Designing a nanobody against acetaldehyde dehydrogenase

The target is acetaldehyde dehydrogenase from Burkholderiales, possibly a single domain of it: MTSTREAVVATPHALRVIGELQQRHGALMFYQSHGCCDGSTPMCFVQGEMGLNASDVLLGQIGGVPFYASEAQAEYLQATQLVIDVGQGSLGTFSLEDADGLHFKALSRLWPEPEALPEAQPPRG

The starting nanobody, numbered sequentially along its chain: QVKLQQSGGGLVQPGGSLRLSCAASESIFSARKWGWYRQAPGNQRELVATIKSADVRQYADSVKGRFTISRDNAKNTVYLQMNNLEPGDTAVYYCNLKVLDFGGNEYEYWGQGTQVTVSS

Predicted starting complex, target first:
Amino acid sequence: MTSTREAVVATPHALRVIGELQQRHGALMFYQSHGCCDGSTPMCFVQGEMGLNASDVLLGQIGGVPFYASEAQAEYLQATQLVIDVGQGSLGTFSLEDADGLHFKALSRLWPEPEALPEAQPPRG
Amino acid sequence: QVKLQQSGGGLVQPGGSLRLSCAASESIFSARKWGWYRQAPGNQRELVATIKSADVRQYADSVKGRFTISRDNAKNTVYLQMNNLEPGDTAVYYCNLKVLDFGGNEYEYWGQGTQVTVSS
């Protein structure tokens, strides 16, 4: 059951920042592309302020906020879990947290081996 | 090609007000960051104000409390309301638009410039 494996998760610090942004701005969205010019930095917008292509993929939610990625980025990430954290310092991006002197950042890690952790427990066979 | 058309400048006495406008020639359906810059003769162009997602605004210290940046996304237009103008605000004002397009590419556009002159 793949719903027990979250493609994207957030650190406790990132969750706190997300909560603060939700209080100030209402409904939010995340977007990450596999672009050369702004790299793979995840960015946070007010819901609907970043246009989505039909090919963009919803990877999951963090702090109740939908996290989208370009098709190319989603394919790149298939074997990994994306972990969203917060770094200090403004990067001058479009992202909402930039005004607070912060920036979201992404770390990739391999999924745990499936046999090491039982999935949601339907009967076998 | 997006083009930015500015309007609203002119001559005003100290203490007066002006409202600058800058309209994009095409609808923008992706993330955008508007800015106003100004350049007086003999000086470098300096940032005045920016506005981006969620109407998050930033201002130069020299204009805080006197200038207000705002936008109308339906009209693809950014505004700069300038109150309590001082002779030191005399400059050519330029609007700037940065767009984060689908696929994550960034594009930048500049307006043609609008003269603002504050003198008695």

All structures and binding effects described here are computed, and none has been measured.

Design 1. How does A31Y/L100I compare with the starting nanobody, the initial baseline? Prediction: it is expected to be a weaker binder. In the baseline, A31 in CDR1 rests against target F45 and M50 and shares a backbone hydrogen bond with target E49. L100 in CDR3 meets the target's hydrophobic M43, M50 and F94. The variant has no reliable pose, so neither mutation can be singled out.

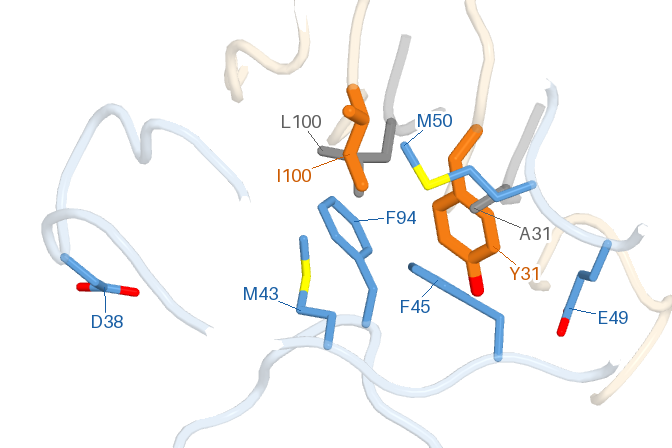
A31Y/L100I near target M43, F45, M50 and F94, with old side chains in gray, new ones in orange and target residues in blue. Each close-up shows one of several predicted models, with close polar atoms joined by dashes; the text goes by what most predictions agree on, which may be fewer bonds.

Design 2. What does S53G/G104N do? Prediction: the pair is expected to hurt. S53 in CDR2 hydrogen bonds to target E49 and the backbone of target V46, while G104 in CDR3 only grazes target S33. Removing the serine hydroxyl may be costly, but the variant's placement is uncertain and the asparagine could also matter.

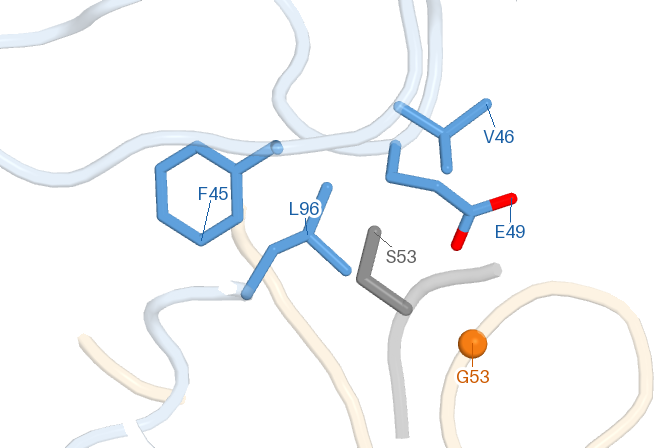
S53G with target F45, V46 and E49.

Design 3. How does A31Y fare alone? Prediction: it comes out behind. Tyrosine puts a large ring where a methyl group lay against target F45 and M50. No dependable pose shows where that ring goes, but in this baseline the mutation is unfavorable even without L100I.

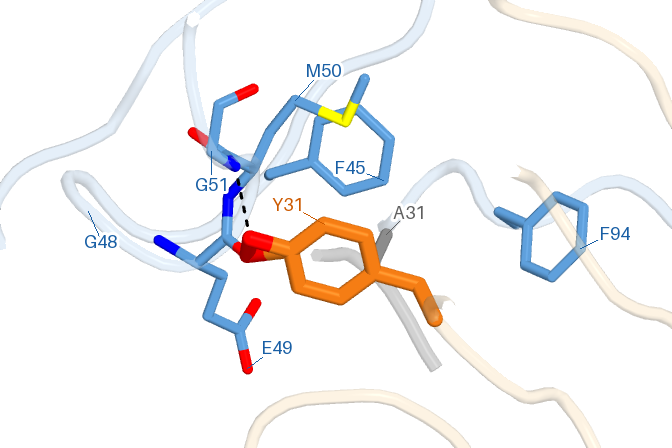
A31Y with target F45, E49 and M50.

Design 4. What follows from F29L/A31H in CDR1? Prediction: binding is weaker. F29 only brushes target G51, whereas histidine brings a polar ring to the position beside target F45 and M50. With two mutations and no clear binding arrangement, the cause stays open.

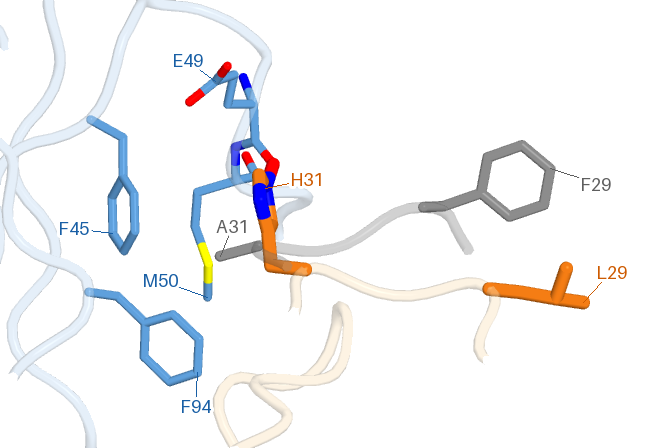
F29L/A31H with target F45, E49 and M50.

Design 5. What happens with G103S/G104Y in CDR3? Prediction: this design is expected to be a weaker binder. G103 lightly touches target Y31, S33, G35 and N53, and G104 skims target S33. The variant cannot be placed with confidence. Glycine permits backbone shapes that other residues resist, so the loop may depend on one or both.

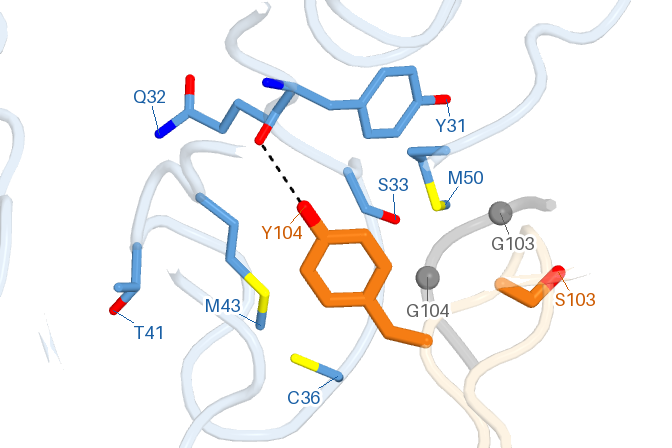
G103S/G104Y with target Y31, Q32 and S33.

Design 6. How does L100W affect binding? Prediction: it is expected to hurt. Leucine sits against target M43, M50 and F94, and tryptophan yields no trustworthy pose. Both are hydrophobic, which suggests that size and shape matter here too.

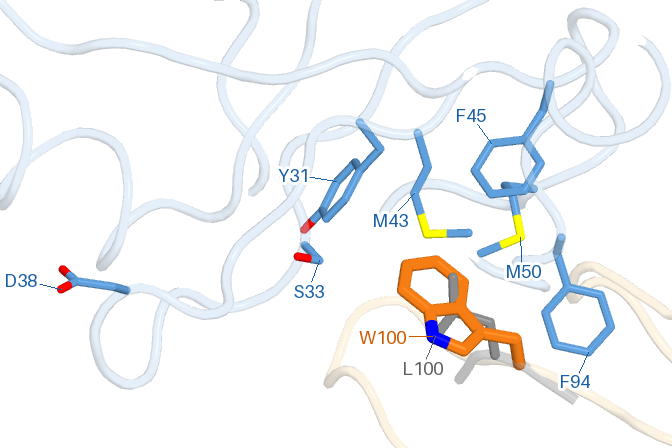
L100W with target M43, F45, M50 and F94.

Design 7. Where does K52F/G104F stand? Prediction: it comes out behind. K52 in CDR2 lies against target F94, hydrogen bonds to the backbone of target T93 and S95, and forms a salt bridge with target D98. Phenylalanine cannot supply those polar bonds, but a second ring also replaces a CDR3 glycine, and the uncertain pose leaves their effects unresolved.

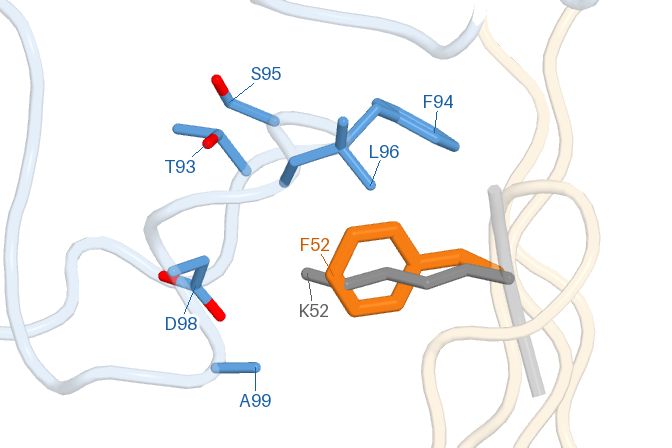
K52F with target T93, F94, S95 and D98.

Design 8. What is the effect of F102M/G103A in CDR3? Prediction: binding is weaker. F102 leans on target N53, with G103 just reaching the same residue. The mutations trade a rigid ring for a flexible chain and restrict the neighboring backbone. No convincing pose emerges to show which matters.

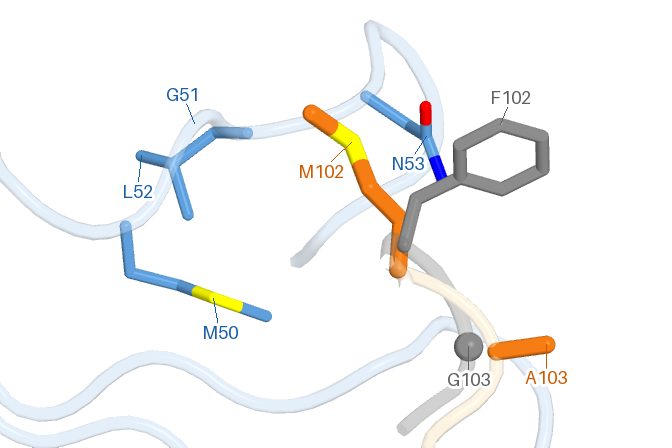
F102M/G103A with target M50, G51, L52 and N53.

Design 9. How does S30G/F102M compare? Prediction: it is expected to be a weaker binder. S30 in CDR1 has only faint contact with target E49 and G51, and the variant again lacks a well-defined pose. Two unfavorable pairs now share F102M, which casts suspicion on methionine without isolating it. The starting nanobody remains the baseline.

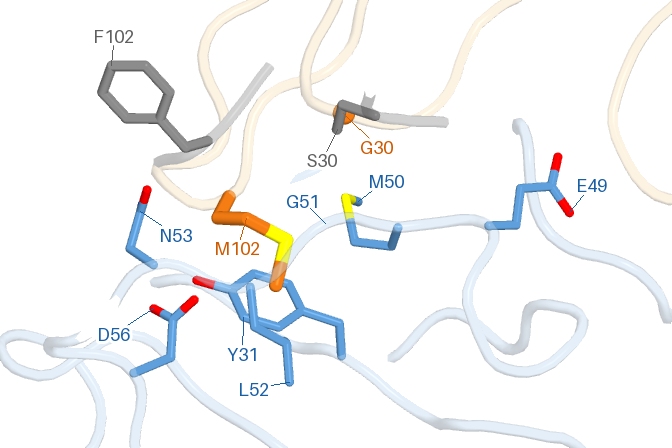
S30G/F102M with target E49, G51 and N53.

Design 10. What does K52L/F102P do? Prediction: it comes out ahead and becomes the baseline. Binder L52 keeps the contact with target F94 but gives up lysine's hydrogen bonds and salt bridge. Where F102 met only target N53, P102 nestles against target G51, L52 and N53, and its backbone hydrogen bonds to target Y31 and N53. Proline may hold CDR3 in a suitable shape, though the gain belongs to the pair.

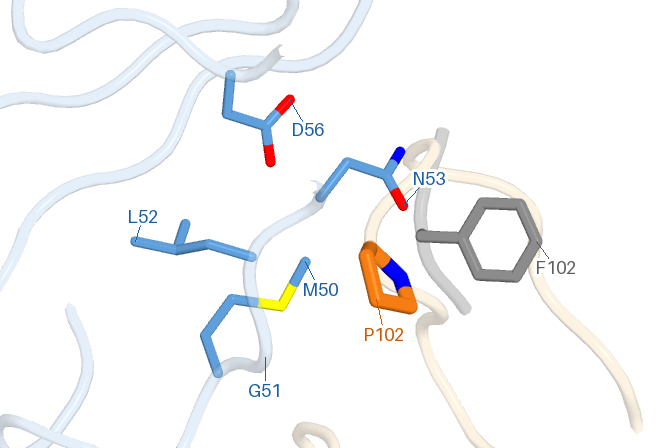
F102P with target G51, L52 and N53.

Design 11. How does K33V in CDR1 fare? Prediction: it is expected to hurt, so the baseline stays. K33 lies along target F94 and hydrogen bonds to the backbone of target G92. Valine touches target T93 and F94 but has no side-chain donor, suggesting that extra packing does not make up for the lost bond.

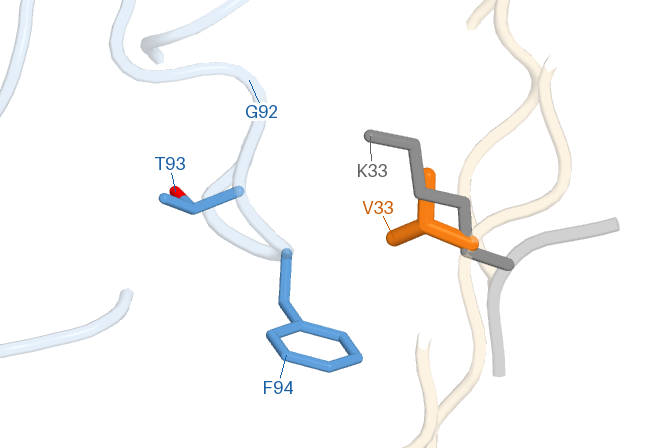
K33V with target G92, T93 and F94.

Design 12. What follows from K98R in CDR3? Prediction: binding is stronger, and the mutation joins the baseline. Lysine simply rests against target F94. Arginine keeps that contact and adds a salt bridge to target D38 and a hydrogen bond to the backbone of target G92. The charge is unchanged, so the benefit probably comes from arginine's reach and multiple hydrogen-bond donors.

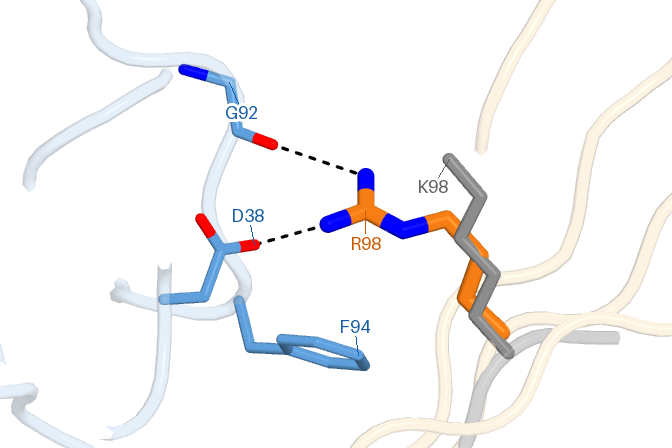
K98R with target D38, G92 and F94.

Design 13. What happens with L100G? Prediction: it is expected to be a much weaker binder and is set aside. In this baseline, L100 contacts target M43, F45, M50 and F94. Glycine removes the side chain, and no reliable pose remains. Together with L100W, this suggests that the patch suits a medium-sized hydrophobic group.

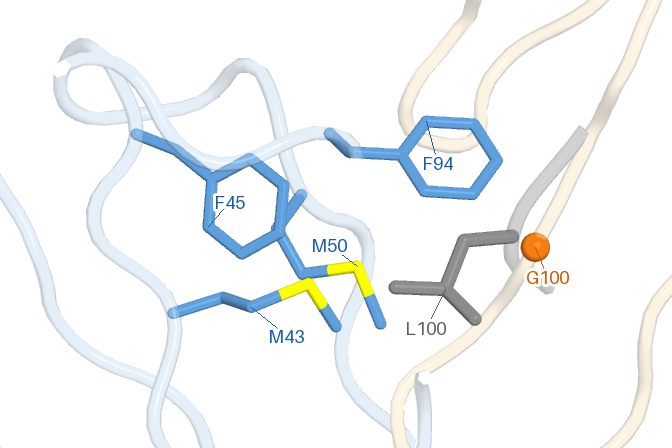
L100G laid onto the earlier design's pose, with target M43, F45, M50 and F94.

Design 14. How does L52F in the binder's CDR2 compare? Prediction: it comes out far behind, and leucine is kept. Both side chains touch target F94, but with phenylalanine two CDR1 contacts disappear: the hydrogen bond from S30 to the backbone of target G51, and the packing of A31 on target M50. The larger ring may shift how the whole nanobody sits.

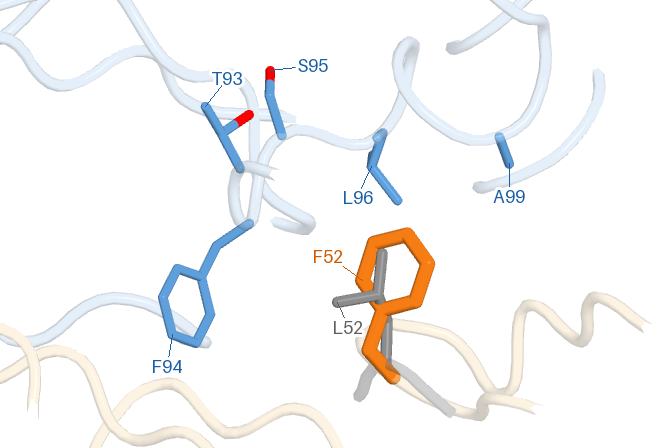
L52F with target T93, F94 and S95.

Design 15. What is the effect of A31Y/D101K? Prediction: the pair is expected to help and enters the baseline. Binder Y31 lies against target F45, E49 and F94, giving up alanine's contact with target M50 and backbone bond to E49. Binder S30 also loses its bond to target G51. In CDR3, K101 only grazes target M50, as aspartate did, though its positive charge might suit this acidic target. Since A31Y alone is unfavorable in the starting nanobody, the difference may lie in D101K, the mutations adopted since, or both.

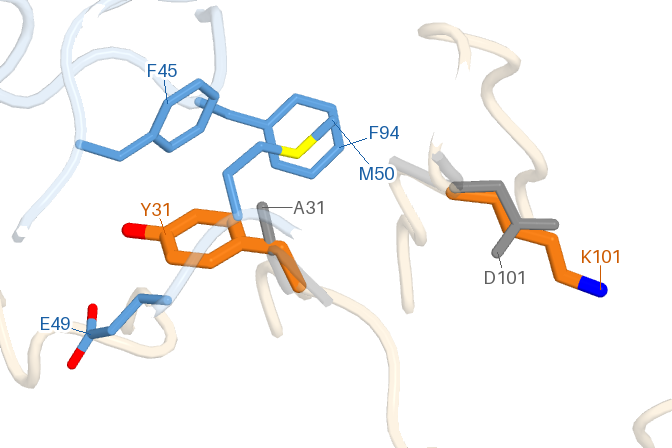
A31Y/D101K with target F45, E49, M50 and F94.

Design 16. Where does V56P in CDR2 stand? Prediction: binding is much weaker, so valine stays. V56 is in only light contact with target H25, L96 and A99, while proline presses against H25 and L96. The added contact does not explain the outcome, although proline's constrained backbone could strain the loop.

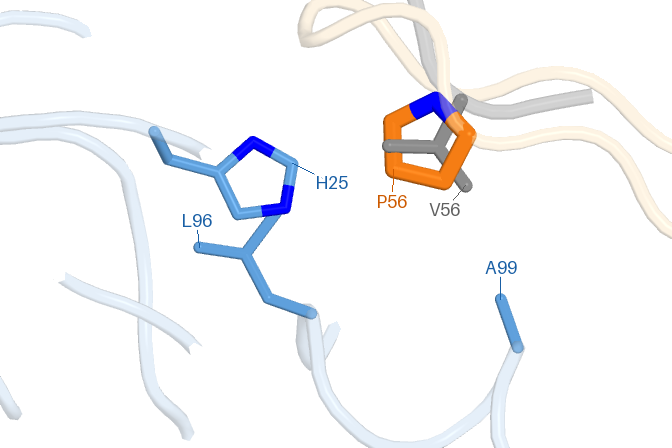
V56P with target H25, L96 and A99.

The best overall is design 15, carrying A31Y/K52L/K98R/D101K/F102P. It has a confidently modelled interface and is expected to be a much stronger binder than the starting nanobody.

Its sequence: QVKLQQSGGGLVQPGGSLRLSCAASESIFSYRKWGWYRQAPGNQRELVATILSADVRQYADSVKGRFTISRDNAKNTVYLQMNNLEPGDTAVYYCNLRVLKPGGNEYEYWGQGTQVTVSS

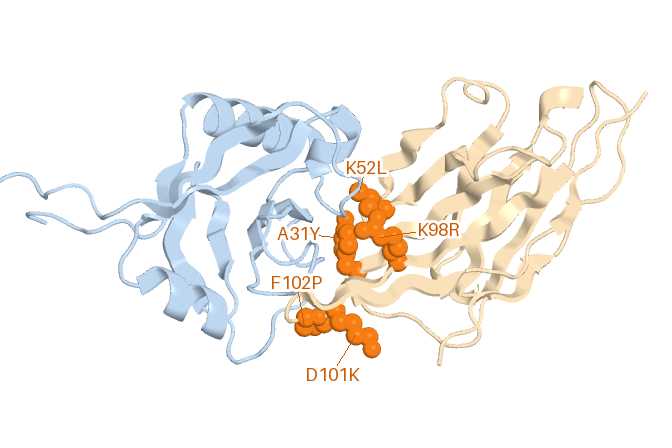
The final complex, with the target in pale blue, the binder in pale orange and side chains that differ from the start as orange spheres.

What does this target want from a binder? The predictions favor surrounding target F94, which binder Y31, K33, L52, R98, L100 and E106 all contact. They favor medium-sized hydrophobic side chains at binder positions 52 and 100, with L100 also covering target M43, F45 and M50. Long, positively charged donors suit binder positions 33 and 98: in the final model, K33 bonds to the backbone of target T93, and R98 to target D38 and the backbone of G92.

Toward the edges, binder P102 rests on target G51 and L52, while binder Q58 hydrogen bonds to target D98 and touches A99. P102 is supported only in combination with K52L, and binder Y31 only alongside D101K in the improved baseline. Binder E106 sits near the like charge of target D38, a possible liability that remains untested.

The predictions disfavor tryptophan or glycine at binder position 100, phenylalanine at 52, valine at 33 and proline at 56. Replacing binder S53, G103 or G104 also comes out behind, though only in paired mutations, so keeping them is a precaution.